The starting design is a nanobody modelled against an OsmC-like protein from Pasteurellaceae. Any effect on binding described here is predicted by computation rather than measured, as is every structure. Residues are numbered sequentially along each chain, not by an antibody scheme.

The target's sequence is MYNVPESECFTAKYRAVLRGEEIKLFTPNDSISLYSQVNFDNQSLQKSAVDYFAVSILGGILSSVKAHFAQQRADIVEMEGKIWLNLANPLTLLGVRGYSEQPVINDGKIKIFISSDLTDETFTQLTQNALRYCFIYNTITKAFPLNIEFEQVL

The starting nanobody is QVQLQESGGGLVQAGGSLRLSCAASGNTKSIQTMGWYRQAPGKEREFVASILKLGGANYADSVKGRFTISRDNAKNTVYLQMNSLKPEDTAVYYCAVSKGYVIRGAEFYDYWGQGTQVTVSS

Predicted structure:
């Protein structure tokens, strides 16, 4: 449960605990775990910080689309999104000789498929407005370029 | 395919104004973002401004307050009104379009014009 203050700002608080190899991240009523900053082993079942970062960006945008379509009484039968992040200088984390530049995310791409029955004009209006009011989108685009494509499917 | 043709470049004295236009033709229905980039000799191409299909403009810090981007969707044309021009604005200006929602990141623009020269004399 959170309070909605009278001020124009809201502070969300979280904590995390490292124990052994596990970093446990506490949300208000639950926890999730991660084990590394990044994981390049595509067979690993362990989650990394980059994994949560990527899926939270995608999920934040999907959540904003869902909310805005509902507010405008536009039905979504199904929605699917995919995200790609370009990671630069990953070898610096591995200590490879000759690699000293800071690891960074260069850019990202998102593709979102929305099953709905709208005119092209209405679809554009709803998707553009959904991005306008999205916390995560408005924040992340200040840090690196993000290309988002929407496609209406029937 | 989309073809882009810039116009409106030229020579102008510092403090002056120019208006650039870029007309898109071909398969223009998919265009969401239209934008302007510029490249001065010996420098990398840099973002100037972009505008989404239903409005929502973004500007590079160096041109904010002096340049205004607008678009006419019926004509598939984007405009750049450049006021209070400085010699530092001298460059080839390129029109670019994307099917996605893009603020910056030249790699996300799918089609590019040939460019129009803007020269600002001191």
């Amino acid at each position: 449960m959170y309070n909605v203050p009278e001020s124009e700002c809201f502070t969300a608080k979280y904590r995390a605990v490292l124990r052994g190899e596990e970093i446990k991240l506490f949300t208000p009523n639950d926890s999730i775990s991660l084990y590394s900053q990044v994981n390049f082993d595509n067979q690993s079942l362990q989650k990394s910080a980059v994994d949560y970062f990527a899926v939270s960006i995608l999920g934040g945008i999907l959540s904003s689309v869902k909310a805005h379509f509902a507010q405008q009484r536009a039905d979504i039968v199904e929605m699917e999104g995919k995200i790609w992040l370009n990671l630069a200088n990953p070898l610096t984390l591995l200590g490879v000789r000759g690699y000293s530049e800071q690891p960074v995310i260069n850019d990202g791409k998102i593709k979102i498929f929305i099953s709905s029955d709208l005119t092209d004009e209405t679809f554009t209006q709803l998707t553009q407005n959904a991005l306008r009011y999205c916390f995560i989108y408005n924040t992340i685009t200040k840090a690196f370029p993000l290309n988002i494509e929407f496609e209406q499917v029937l | 395919q989309v073809q882009l043709q810039e116009s409106g470049g030229g020579l102008v004295q510092a403090g002056g104004s120019l208006r650039l236009s870029c007309a898109a033709s071909g398969n223009t229905k998919s265009i969401q973002t239209m934008g302007w980039y510029r490249q001065a000799p010996g420098k990398e191409r840099e973002f100037v401004a972009s505008i989404l299909k239903l409005g929502g403009a973004n500007y590079a810090d160096s041109v904010k307050g002096r340049f205004t981007i607008s678009r006419d969707n019926a004509k598939n044309t984007v405009y750049l009104q450049m006021n209070s021009l400085k010699p530092e604005d001298t460059a080839v200006y390129y029109c670019a379009v994307s099917k996605g929602y893009v603020i910056r990141g030249a790699e996300f623009y799918d089609y590019w014009g040939q460019g129009t020269q803007v020269t600002v004399s001191s």

The nanobody's CDR2 loop rests against a target helix bearing Thr124, Gln125 and Gln128. Its CDR3 runs along the target strand from Leu146 to Phe150, with binder Tyr101 reaching between that strand and the helix. Further along CDR3, Ile103 and Arg104 meet the target's Thr141, and Phe108 lies against the target's Asp107, Pro145 and Asn147.

What does Leu54→His do in CDR2? The predicted effect is strongly negative. Leucine lies against the target's Thr124, Gln125 and Gln128, and its backbone hydrogen-bonds to Gln128. With histidine the nanobody has no reliable modelled position. A polar imidazole may be a poor cover for this stretch of helix, but there are no new contacts to check that against. The starting design remains the incumbent, the best so far and the basis for the next mutant.

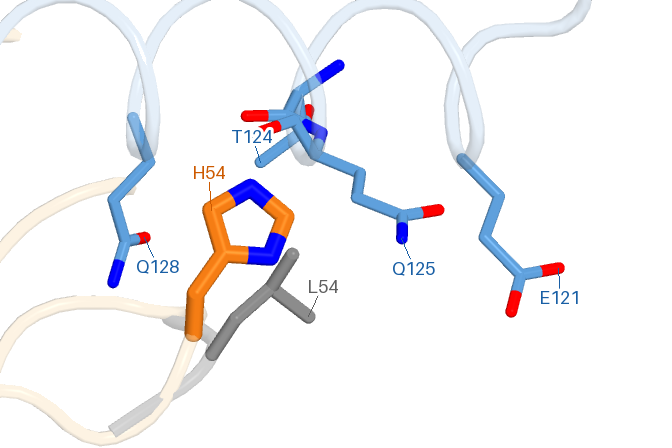
Leu54→His laid onto the earlier pose near target Glu121, Thr124, Gln125 and Gln128, with the old side chain gray, the new one orange and target residues blue. Here and below, any dashes link polar atoms that lie close in one sampled model; only those that persist from model to model count as bonds in the text.

How does Gly105→Phe fare in CDR3? It is predicted to impair binding severely and is dropped. Glycine only grazes the target's Pro145, and the mutant finds no convincing placement. The loop may need glycine's small size or its unusual backbone freedom.

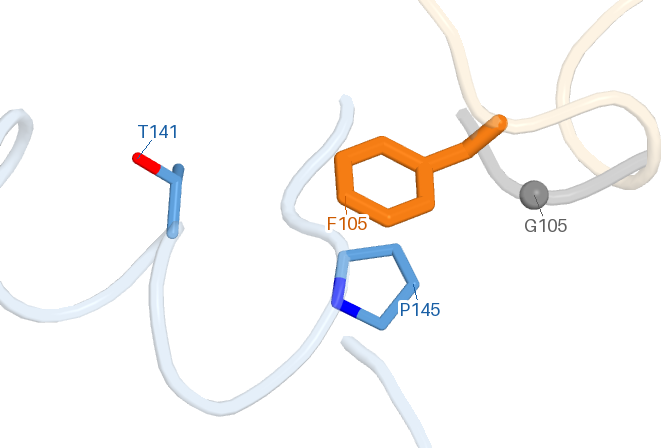
Gly105→Phe, with target Thr141 and Pro145.

What happens with Glu107→Lys, also in CDR3? Predicted affinity is higher. The binder's glutamate sits close to another negative charge, the target's Asp107, whereas lysine lies against that aspartate and forms a salt bridge with it. Turning repulsion into attraction is the likely source of the gain. This mutant becomes the incumbent.

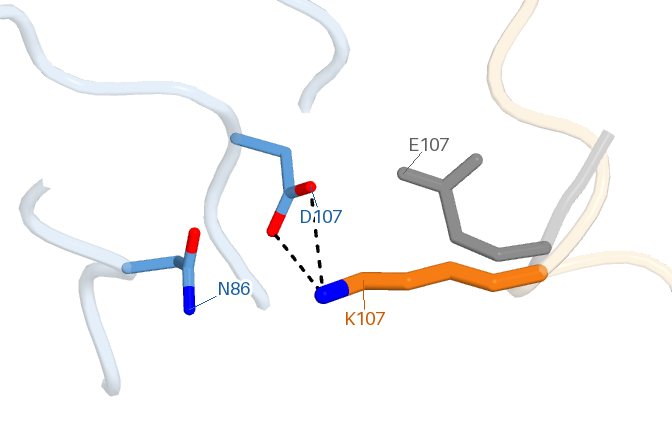
Binder Glu107→Lys, with target Asn86 and Asp107.

What about Ser98→Gly, near the base of CDR3? The replacement is predicted to be deleterious, so serine stays. Its faint contact with the target's Asn147 disappears, and binder Lys99 no longer sits near the target's like-charged Lys111. Neither change explains the result well; glycine may simply leave the base of the loop too flexible.

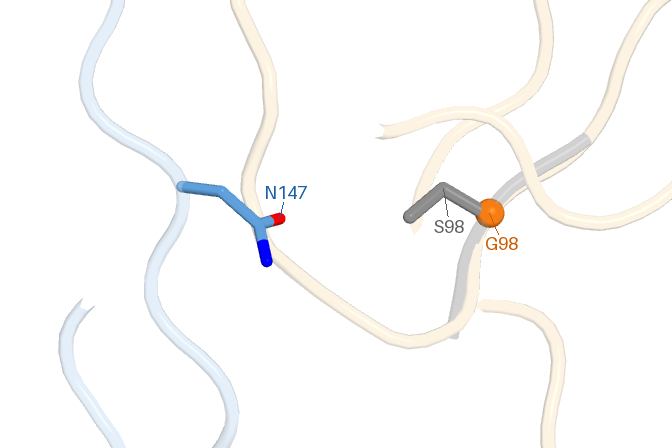
Ser98→Gly, with target Asn147.

How does the interface respond to Tyr101→Met? The change is predicted to be neutral, and the incumbent stands. Tyrosine's hydrogen bonds to the target's Thr127 and to the backbone of Thr124 and Gln128 are lost, as is binder Ile103's contact with Thr141. Methionine still nestles against Gln128, Leu131 and Phe150 and keeps the backbone pairing with Ile148. This suggests that nonpolar filling and main-chain pairing matter more here than the hydroxyl does.

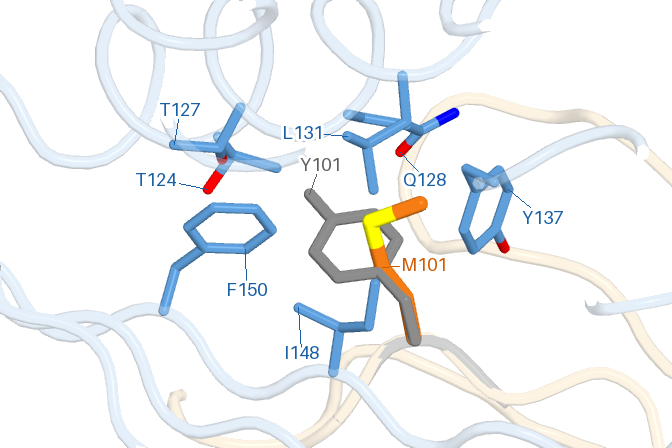
Tyr101→Met, with target Thr124, Thr127, Gln128, Leu131, Tyr137, Ile148 and Phe150.

What comes of Gly105→Arg? Predicted affinity is far lower, and the mutant is set aside. Where glycine brushes the target's Pro145, arginine leaves the complex without a dependable arrangement. A flexible, charged side chain does no better than an aromatic one, which points to shape rather than polarity.

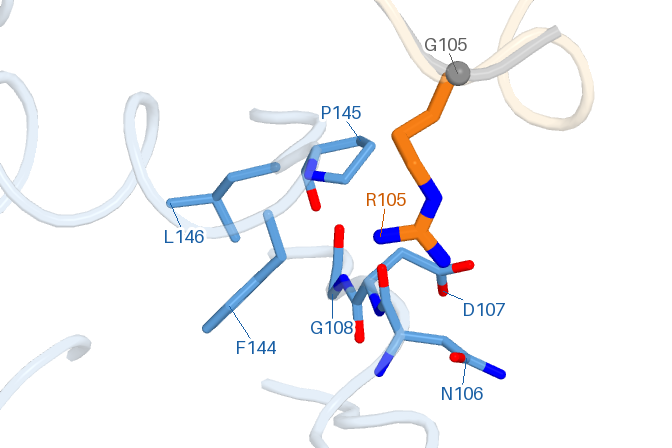
Gly105→Arg laid onto the earlier pose, with target Asn106, Asp107, Gly108, Phe144, Pro145 and Leu146.

And Gly105→Ala? This too is predicted to be highly damaging, so glycine is retained. Adding just a methyl group beside the target's Pro145 leaves no trustworthy model of the complex. Probably there is no spare room, or the loop bends in a way that only glycine adopts easily.

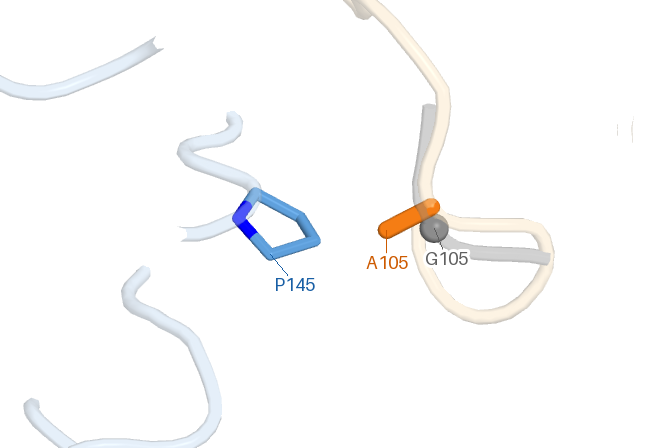
Gly105→Ala laid onto the earlier pose, with target Pro145.

What is the effect of Leu52→Tyr in CDR2? It is predicted to impair binding greatly and is not kept. Tyrosine leans on the target's Gln128, as leucine does, but gains no new partner. Meanwhile binder Tyr101 loses touch with Leu131, and Lys99 moves away from the target's Lys111. The new ring may unsettle the neighbouring fit without compensating for it.

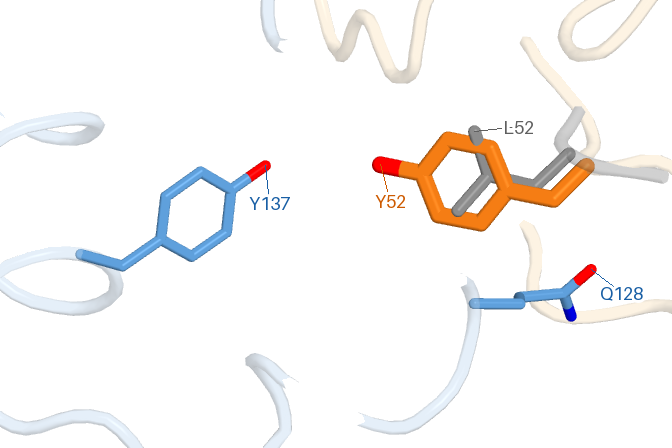
Leu52→Tyr, with target Gln128 and Tyr137.

Where does Thr28→Ile, in CDR1, lead? The replacement is predicted to be neutral. Neither residue makes lasting contact with the target, so exchanging a hydroxyl for more hydrocarbon presumably has nothing to act on. The incumbent keeps threonine.

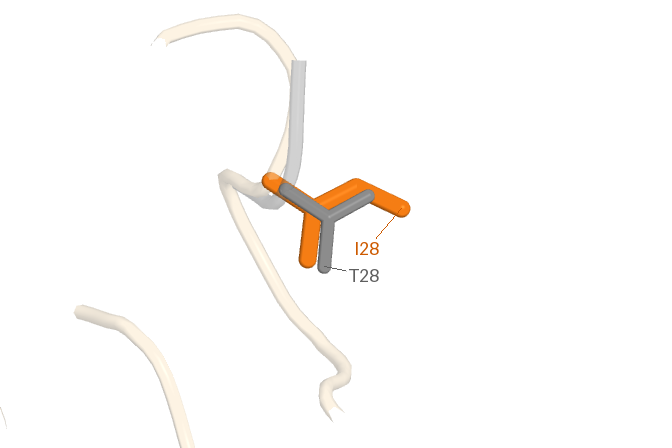
Thr28→Ile, with no target residue close enough to be drawn.

How does Leu54→Tyr compare with the incumbent? It is predicted to be tolerated, without a gain, and leucine stays. Tyrosine still covers the target's Thr124 and Gln125 and preserves the backbone hydrogen bond to Gln128. It stops resting against Gln128, however, and binder Lys99 parts from the target's Lys111. Since this larger ring is accepted, size alone is unlikely to explain the histidine result; the amount of nonpolar surface may matter more.

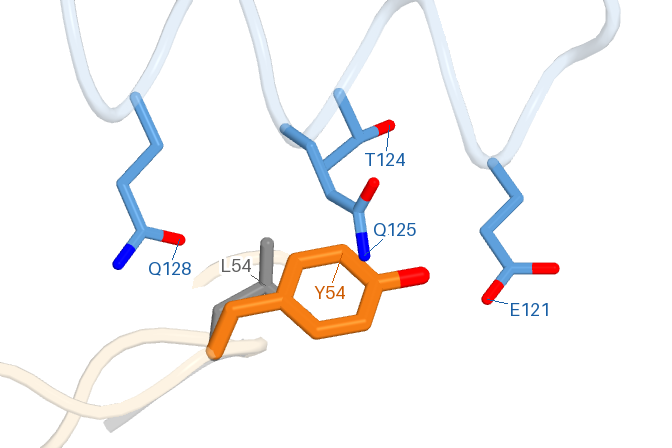
Leu54→Tyr, with target Glu121, Thr124, Gln125 and Gln128.

What follows from Leu52→Gln? The predicted effect is sharply negative, and the mutant is discarded. Glutamine only skims the target's Gln128, where leucine sits firmly. Binder Lys53 and Leu54 both lose contact with Thr124, and Lys99 again leaves Lys111. A polar amide seems unable to keep CDR2 seated on the helix.

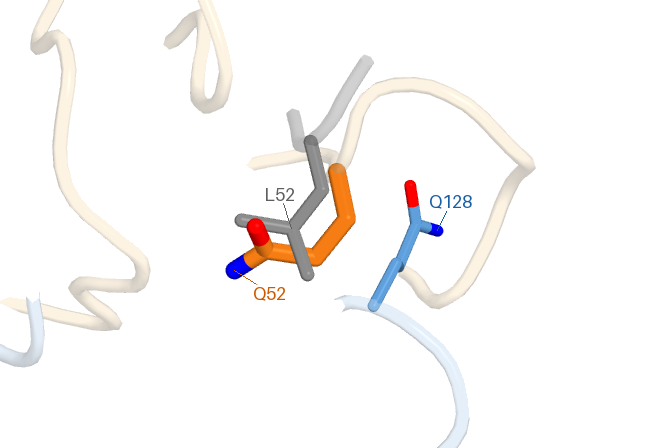
Leu52→Gln, with target Gln128.

What does Val102→Pro bring to CDR3? Predicted affinity falls steeply, so valine remains. Valine rests on the target's Asn147, while the proline mutant has no credible docked position. Proline lacks a backbone NH and restricts the chain, so it plausibly distorts the segment where neighbouring Tyr101 pairs with the target strand.

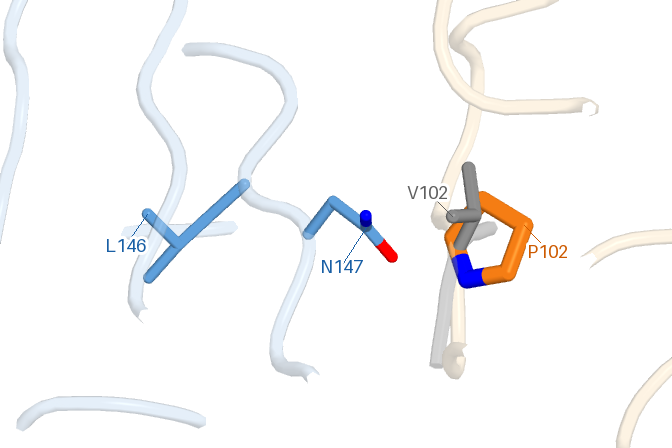
Val102→Pro, with target Leu146 and Asn147.

What about the next position, with Ile103→Pro? It is predicted to be strongly deleterious and is also left behind. Isoleucine touches the target's Thr141, whereas proline meets Tyr137 instead. Binder Arg104 loses both its hydrogen bond to the Thr141 backbone and its contact with Pro145. The likely cost is a reshaped loop that pulls this neighbour out of place.

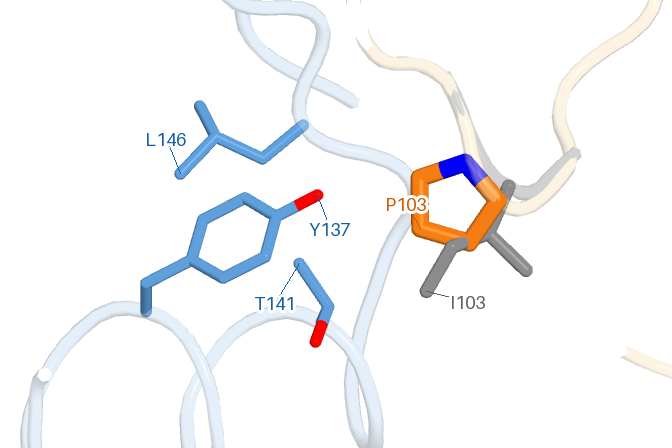
Ile103→Pro, with target Tyr137, Thr141 and Leu146.

How does Leu52→Trp turn out? It is predicted to improve binding and becomes the incumbent, joining Lys107. Leucine reaches only the target's Gln128, but tryptophan extends to Leu131 and Tyr137 as well, although binder Ile103 loses its contact with Thr141 in this model. The broad indole appears to cover a largely hydrophobic patch that tyrosine and glutamine fail to engage, so aromatic character alone is evidently not enough.

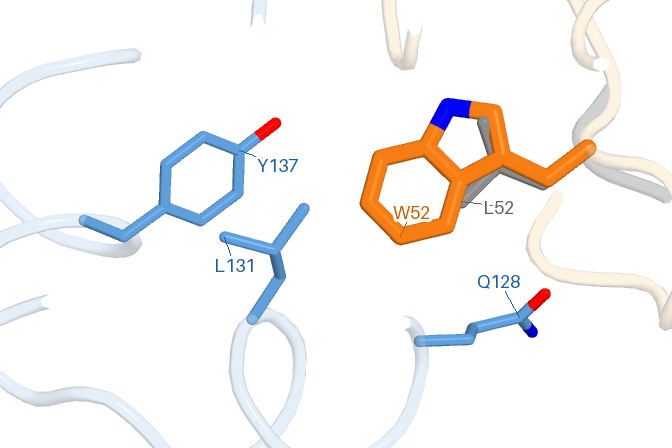
Leu52→Trp, with target Gln128, Leu131 and Tyr137.

What does Ser30→Arg change in CDR1? Predicted affinity is about the same, and the replacement is not adopted. Serine has no stable target contact, and arginine just brushes the target's Glu151. Elsewhere, binder Lys29 gains a salt bridge to the target's Asp120, and Phe108 reaches Leu146. These additions bring no net benefit, perhaps because exposed charge pairs gain little over contact with water.

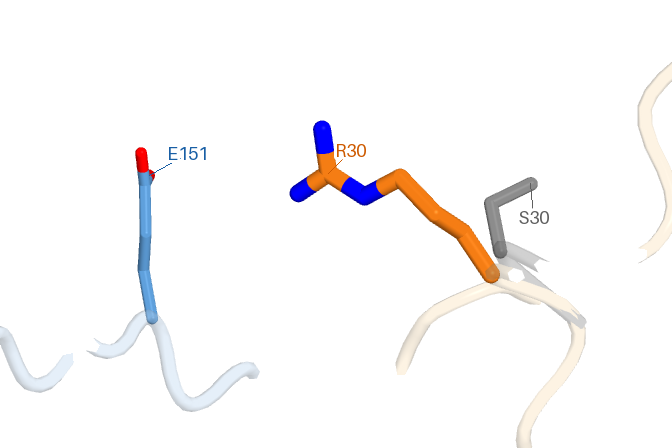
Ser30→Arg, with target Glu151.

What is the result of Ser98→Thr? The replacement is predicted to be beneficial and is carried into the incumbent. Threonine gives up serine's light touch on the target's Asn147 and has no persistent partner, while binder Phe108 gains contact with Leu146. That contact also appears in the neutral Ser30→Arg mutant, so it is an incomplete explanation. A branched side chain may steady the base of CDR3, which would fit the opposite result with glycine.

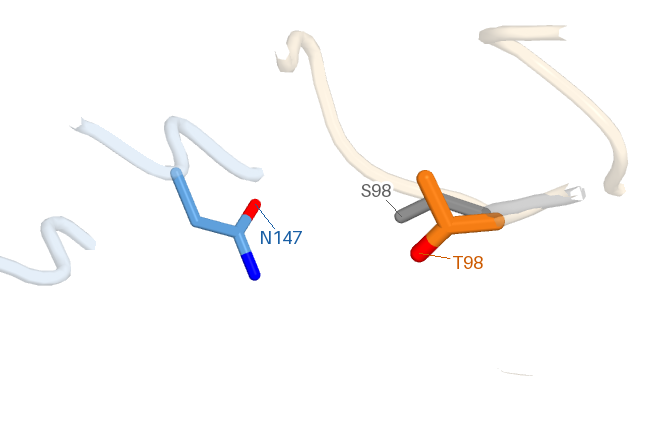
Ser98→Thr, with target Asn147.

How does Gly55→Arg play out in CDR2? It is predicted to be very damaging, and the incumbent is unchanged. Glycine's backbone hydrogen-bonds to the target's Gln128. Arginine loses that bond and makes only glancing contact, while binder Phe108 slips off Leu146. A side chain here probably hinders the loop's close approach to the helix.

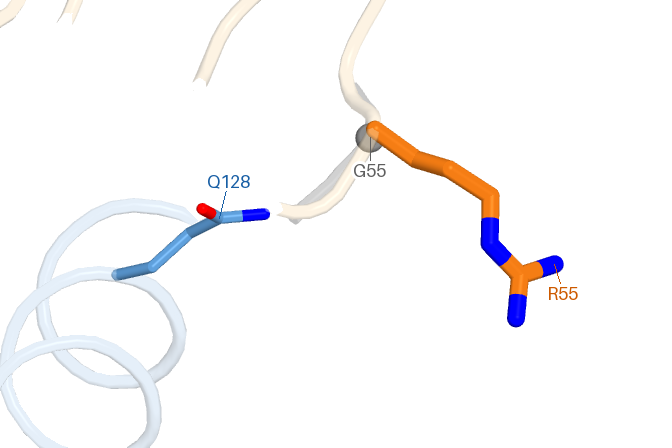
Gly55→Arg, with target Gln128.

The best design overall combines Leu52→Trp, Ser98→Thr and Glu107→Lys, and is predicted to bind far better than the starting nanobody. Its interface is modelled with confidence, with binder Ile103 again touching the target's Thr141 and Lys99 forming a salt bridge to the target's Glu149.

Its sequence is QVQLQESGGGLVQAGGSLRLSCAASGNTKSIQTMGWYRQAPGKEREFVASIWKLGGANYADSVKGRFTISRDNAKNTVYLQMNSLKPEDTAVYYCAVTKGYVIRGAKFYDYWGQGTQVTVSS

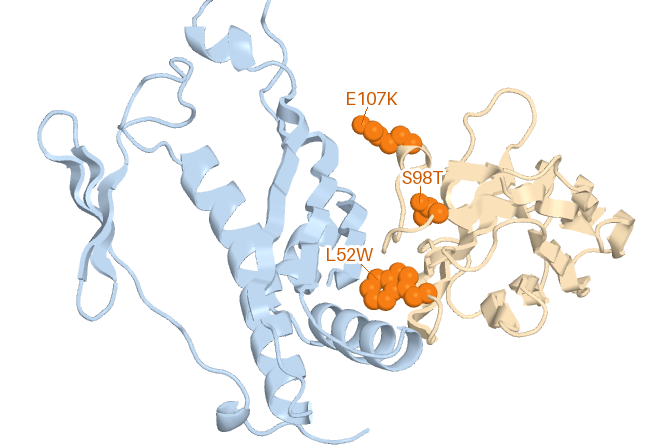
The whole final complex, with the target pale blue, the binder pale orange and the side chains that differ from the start as orange spheres.

So what does this target want from a binder? On the helical side, the predictions favor tryptophan at binder position 52, spanning the target's Gln128, Leu131 and Tyr137. They favor leucine or tyrosine at 54 over Thr124 and Gln125, and glycine at 55, with the backbone of both positions hydrogen-bonding to Gln128.

Along the target strand, they favor a sizeable, mostly nonpolar residue at binder position 101, either tyrosine or methionine, against Leu131 and Phe150 and with its backbone paired to Ile148. The rest of CDR3 does best with threonine at 98, glycine at 105 and a positive side chain at 107 facing the target's Asp107, while Val102, Ile103, Arg104 and Phe108 maintain the surrounding contacts.

The predictions argue against tyrosine or glutamine at binder position 52, histidine at 54, arginine at 55, glycine at 98, proline at 102 or 103, even a small side chain at 105, and a negative charge at 107. The replacements tried in CDR1 make little predicted difference.